The starting design is a 75-residue helical minibinder against a DUF2188 domain-containing protein from Rhodanobacteraceae. The structures and outcomes here all come from computation, and none has been measured.

Target: MVVYTLKQADDGQWSICRLGMPLFTQMQLSPAIKLAREVARDEHHRNGQPTSVEMRGLGSLMRLAHFDRAAGTTAA

Starting binder: SIEELEEILDELIDLLDNDSEDFLEKLGKIMERLQDIEEEFKEEPEDEEAKEILDNVINLLAFALEMFFEKIKKQ

The predicted pose of the binder on its target:
Amino acid sequence: MVVYTLKQADDGQWSICRLGMPLFTQMQLSPAIKLAREVARDEHHRNGQPTSVEMRGLGSLMRLAHFDRAAGTTAA
Amino acid sequence: SIEELEEILDELIDLLDNDSEDFLEKLGKIMERLQDIEEEFKEEPEDEEAKEILDNVINLLAFALEMFFEKIKKQ
């Protein structure tokens, strides 16, 4: 499973890390969450890899999204 | 109701950067929608994807409240 993590830098700005590697930095919180969810969803749709988005808050990790179903692959 | 939960999640995400006076009003409406959804889940407990999304929304709600109270304490 591929995990996207939201981390807050010392200056209060947010970054999105894929498997510990920073991909996007210097973001506000709301746009960072939206982008992380969008990127995770796109990766899942492109290659079927299970993906999730996590953020550390209140002393624990919070999962903000999880994509592991074959959504949209079957024609109606 | 996964779509409804996703809508609530999107609204809550937008609320995290909301610095306006209607923060509590919007948060309250989100809480009402969540209560209605939780009552529906008592009747249909088998949807694990929906339960997982609900848990994510509740965690984000708690985070949003903490951020708001931190702002108030600094004033």
């Amino acid at each position: 499973m591929v995990v996207y993590t939201l981390k807050q830098a010392d200056d209060g700005q947010w970054s999105i890390c894929r498997l510990g590697m920073p991909l996007f930095t210097q973001m506000q919180l709301s746009p960072a969450i939206k982008l992380a969810r969008e990127v995770a969803r796109d990766e899942h749709h492109r290659n079927g890899q299970p993906t999730s988005v996590e953020m550390r808050g209140l002393g624990s990790l919070m999962r903000l999204a999880h994509f592991d179903r074959a959504a949209g692959t079957t024609a109606a | 109701s996964i779509e409804e939960l996703e809508e609530i999640l999107d609204e809550l995400i937008d609320l995290l950067d909301n610095d306006s006076e209607d923060f509590l009003e919007k948060l309250g409406k989100i809480m009402e929608r969540l209560q209605d959804i939780e009552e529906e889940f008592k009747e249909e407990p088998e949807d694990e994807e929906a339960k997982e999304i609900l848990d994510n929304v509740i965690n984000l709600l708690a985070f949003a409240l903490e951020m708001f109270f931190e702002k108030i304490k600094k004033q």

The binder's helix 1 lies against a target helix, with I13 packed in and E6, D10 and D14 forming salt bridges to the target's R37 and K34. Binder helix 3 covers the neighbouring strands, where F63 rests on the target's W14, L29, M55, G57 and M62.

## Round 1: N59K

The binder's N59, in helix 3, packs on the target's M62. With lysine there, predicted affinity increases, and the swap is kept. K59 still touches M62, and binder L60 now does too. Lysine's longer hydrocarbon stem may cover methionine better.

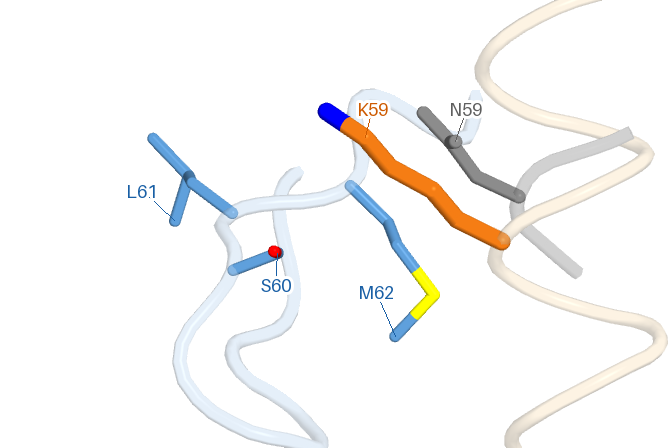
N59K beside target S60, L61 and M62, with the old side chain gray, the new one orange and the target's residues blue. In every panel, a dashed line is a polar contact in that particular model; the text follows the consensus of the predictions, so the two can differ.

## Round 2: L16V

In binder helix 1, L16 leans on target L29. Shortening it to valine leaves predicted affinity about the same, so leucine stays. V16 touches both L29 and S30, and binder F63 picks up contact with L29. Either hydrophobic residue seems to fit.

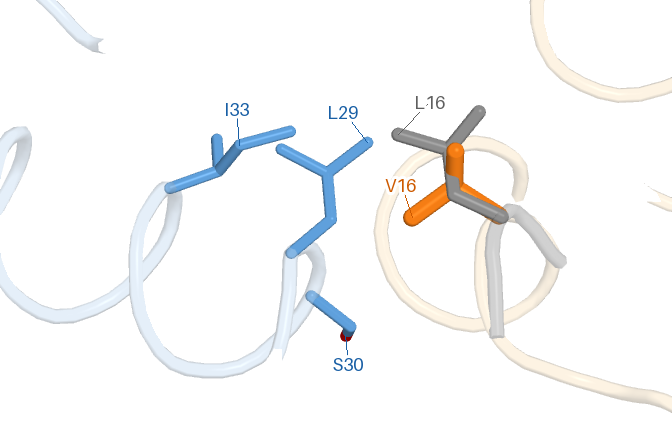
L16V with target L29, S30 and I33.

## Round 3: L16V and E66H

L16V returns alongside a swap at binder E66, which packs on L58 in a target loop. Predicted affinity increases, and both carry forward. V16 sits as in round 2, H66 stays on L58, and K59 gains a hydrogen bond to the target's L61 backbone, while I13 loses its packing on S30. Since valine alone made no difference, histidine probably matters, perhaps because a ring suits leucine better than a carboxylate does.

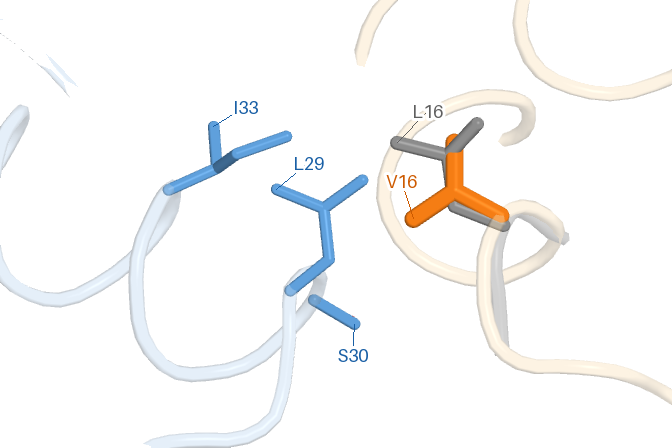
L16V near target L29, S30 and I33.

## Round 4: L9M and D17E

Binder L9 only grazes target R37 and L64, while D17, just past helix 1, hydrogen-bonds to the backbone of target L29 and S30. The pair decreases predicted affinity and is dropped. M9 remains marginal, and E17 keeps the hydrogen bonds but shifts its packing from S30 to Q28. Aspartate's shorter reach may fit better, though either swap could be responsible.

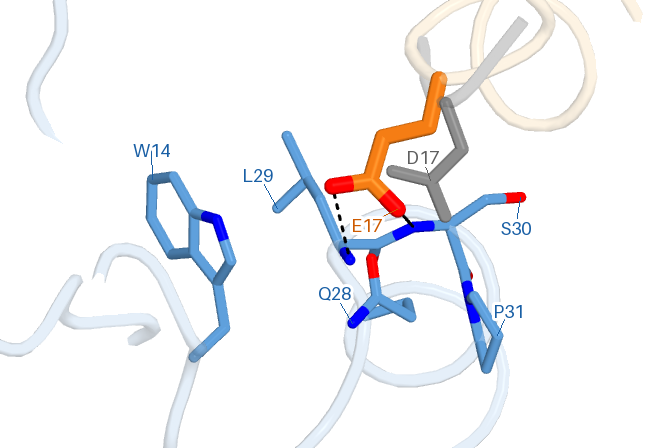
D17E among target W14, Q28, L29, S30 and P31.

## Round 5: E49Q

The binder's E49, in helix 3, forms a salt bridge with target R69. Predicted affinity holds about level with glutamine, which is not adopted. Q49 has no lasting target contact, so that bridge apparently contributes little.

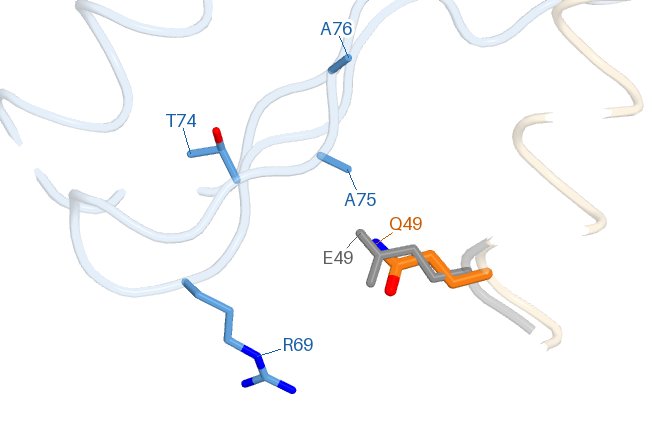
E49Q with target R69, T74, A75 and A76.

## Round 6: E52D and K59F

Binder E52 pairs with target R63, and K59 packs on target S60 and M62 while bonding to the L61 backbone. Predicted affinity decreases sharply, and neither swap survives. The variant cannot be placed reliably, so its contacts are unknown. Aspartate may fall short of R63, or phenylalanine may be too bulky against the strand.

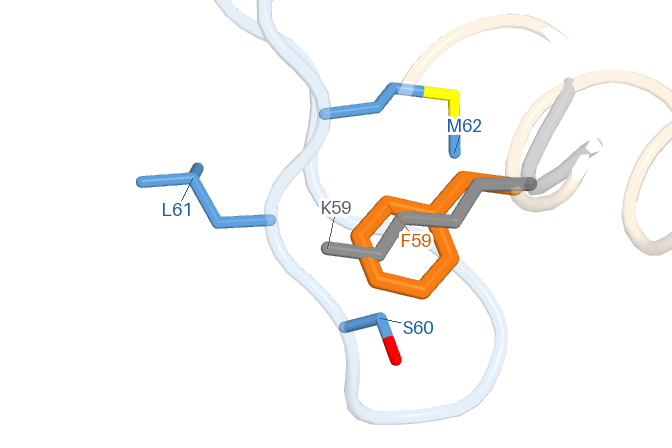
K59F laid onto the earlier design's pose, beside target S60, L61 and M62.

## Round 7: D14Y and K59V

Binder D14 makes the salt bridge to target K34, and K59 lies along target S60 to M62. Here too predicted affinity decreases steeply, and the best design so far stands. No dependable pose emerges. Tyrosine gives up a charge pair, and valine cannot hydrogen-bond through its side chain. Position 59 may prefer a polar tip, but both hydrophobic replacements came with another swap.

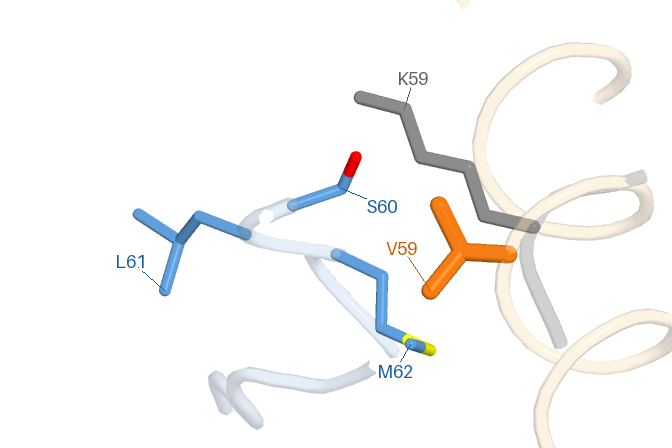
K59V overlaid on the earlier pose, with target S60, L61 and M62.

## Round 8: E6Q and P45G

By now binder E6 only brushes target R37, and P45, in the loop before helix 3, has no steady target contact. Together the swaps increase predicted affinity, and both are retained. Q6 and G45 are no more engaged than their predecessors, and binder F63 loses contact with target M62. The contacts do not explain the gain.

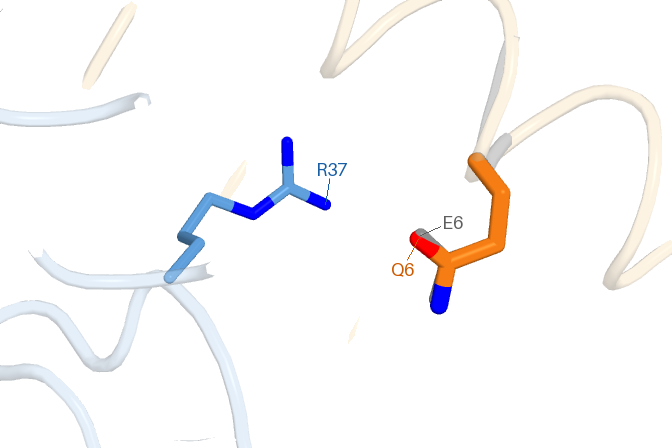
E6Q next to target R37.

## Round 9: E49D and L60F

At this point binder E49 makes no persistent target contact, and L60 touches only target M62. Predicted affinity is essentially unchanged, so the pair is set aside. D49 stays free, while F60 spreads across target I33, M55, M62 and L64. Binder L9 gains target L64 and I53 gains A76, but I13 loses R37 and K59 loses its hydrogen bond. These changes may offset one another.

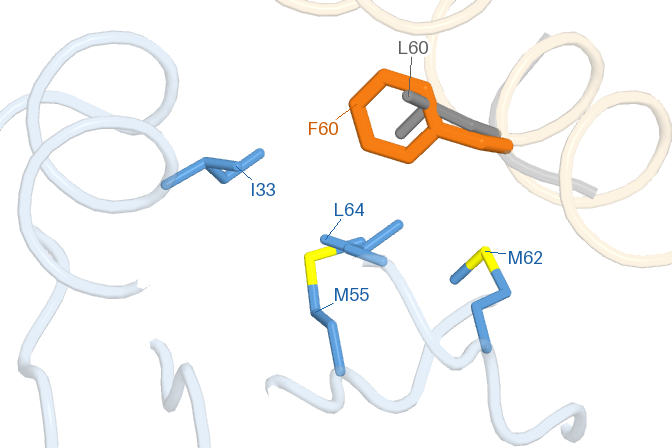
L60F among target I33, M55, M62 and L64.

## Round 10: N56D and A64V

Binder N56 packs on target M62 and R63 and hydrogen-bonds to the R63 backbone; binder A64 has no regular contact. The result is a decrease in predicted affinity, and both are discarded. D56 keeps the bond but loses M62, and V64 remains off the interface. A charge may sit poorly against this strand, or valine may disturb the binder's helix.

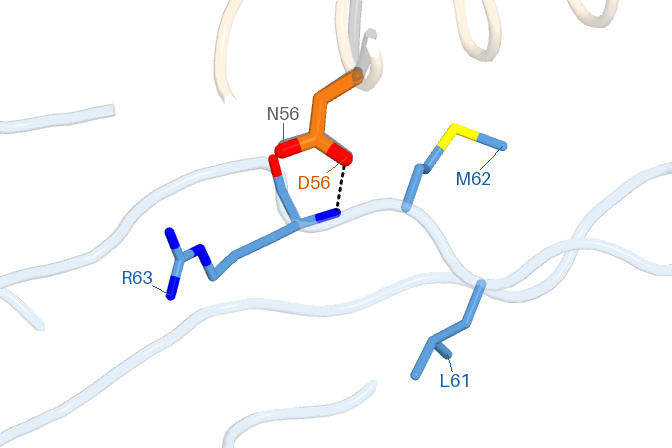
N56D with target L61, M62 and R63.

## Round 11: E46A and L60F

Binder L60, resting on target M62, is swapped again, now with E46, a loop residue with no steady target contact. Predicted affinity increases, making this the best design so far. F60 again spans target I33, M55, M62 and L64, and binder L9 reaches L64, at the same cost to I13 and K59. A46 stays clear of the target. The ring plausibly fills a hydrophobic patch between helix and strands, but given round 9, it cannot take sole credit.

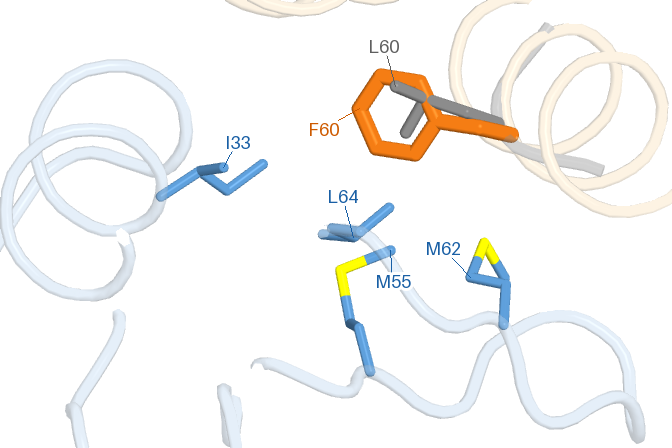
L60F against target I33, M55, M62 and L64.

## Round 12: D14K and A62G

Binder D14 pairs with target K34, and binder A62 lightly touches target L58. Predicted affinity decreases, so neither is kept. K14 loses the bridge and only skims target S30, while G62 still grazes L58. Placing lysine opposite lysine is a likely cause, though glycine could also loosen helix 3.

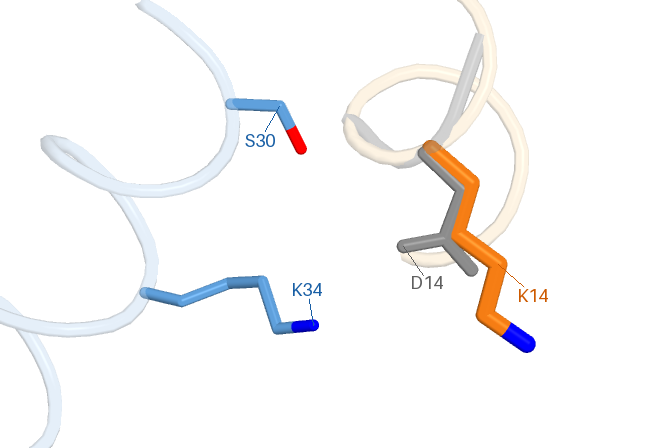
D14K near target S30 and K34.

## Round 13: L34I and E44N

Both L34 and E44 belong to binder helix 2 and lack steady target contacts. There is little change in predicted affinity, and the originals remain. The replacements also stay off the target, which probably explains the tolerance.

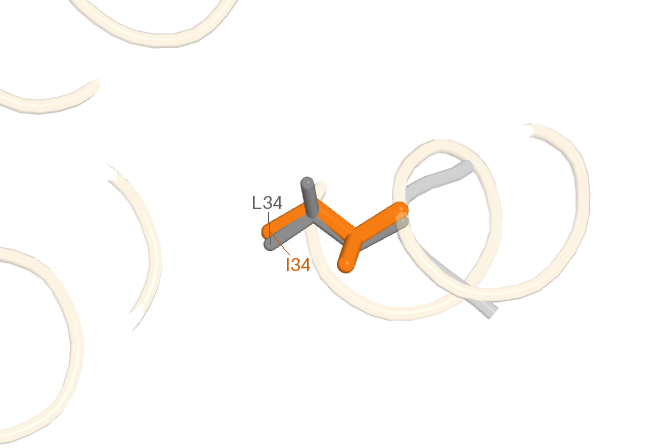
L34I, with no target residue close enough to draw.

## Round 14: L24P

L24, also in binder helix 2, does not engage the target. With proline, predicted affinity stays about where it was, and the swap is left out. P24 makes no contact either. Proline often disrupts helices, but may be tolerated this near the start of one.

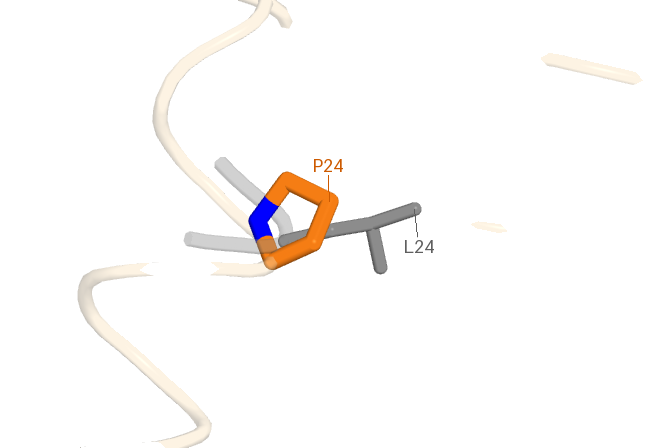
L24P, with no target residue near enough to show.

## Round 15: L9I and F60E

Binder L9 packs on target L64 and A76, and F60 covers target I33, M55, M62 and L64. A large decrease in predicted affinity follows, and both swaps are dropped. The complex has no trustworthy pose. Forcing a carboxylate into a hydrophobic patch seems the likelier cause, although L9I is not tested alone.

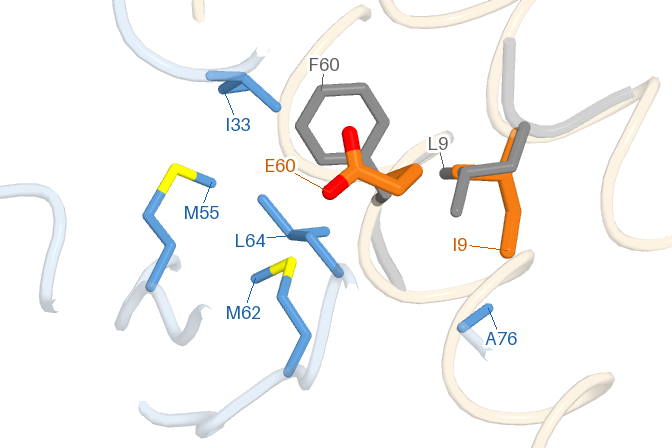
F60E and L9I laid onto the earlier pose, with target I33, M55, M62, L64 and A76.

## Round 16: I53L

Binder I53, in helix 3, touches A76 at the target's end. Leucine leaves predicted affinity much the same, so isoleucine stays. L53 loses the contact, suggesting that it matters little.

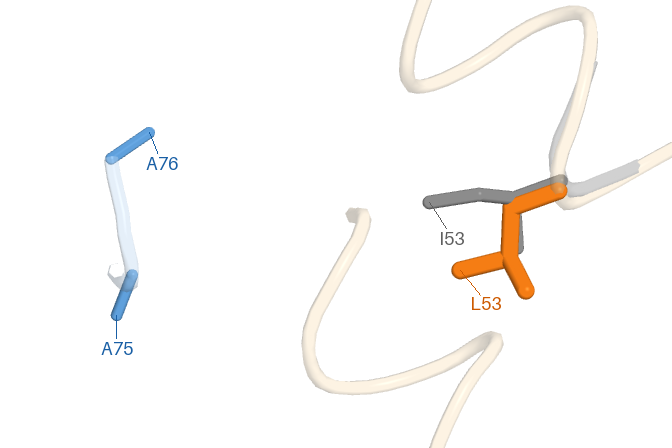
I53L beside target A75 and A76.

## What the target wants

The best design overall comes from round 11 and carries E6Q, L16V, P45G, E46A, N59K, L60F and E66H. Its predicted affinity increases greatly over the start, and its interface is modelled with confidence.

Final binder: SIEELQEILDELIDLVDNDSEDFLEKLGKIMERLQDIEEEFKEEGADEEAKEILDNVIKFLAFALHMFFEKIKKQ

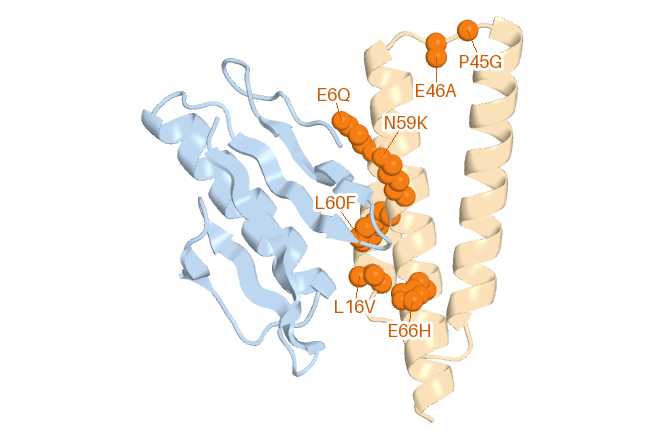
The final complex, with the target pale blue, the binder pale orange and the changed side chains as orange spheres.

The predictions favor a hydrophobic centre: binder F60 and F63 over the target's W14, L29, I33, M55, M62 and L64, flanked by L9, I13, V16 and M67. Around it they favor binder acids at 10, 14 and 52, facing target R37, K34 and R63. Binder D17 and N56 supply hydrogen bonds to the target backbone, while lysine at 59 suits target M62 and histidine at 66 appears to suit L58.

They argue against charge at binder 60, losing the acid at 14, hydrophobic replacements at 59, and changing the side chains at 17, 52 or 56, although each warning rests on paired swaps. The changes tried in helix 2 and at binder 49 and 53 make little predicted difference.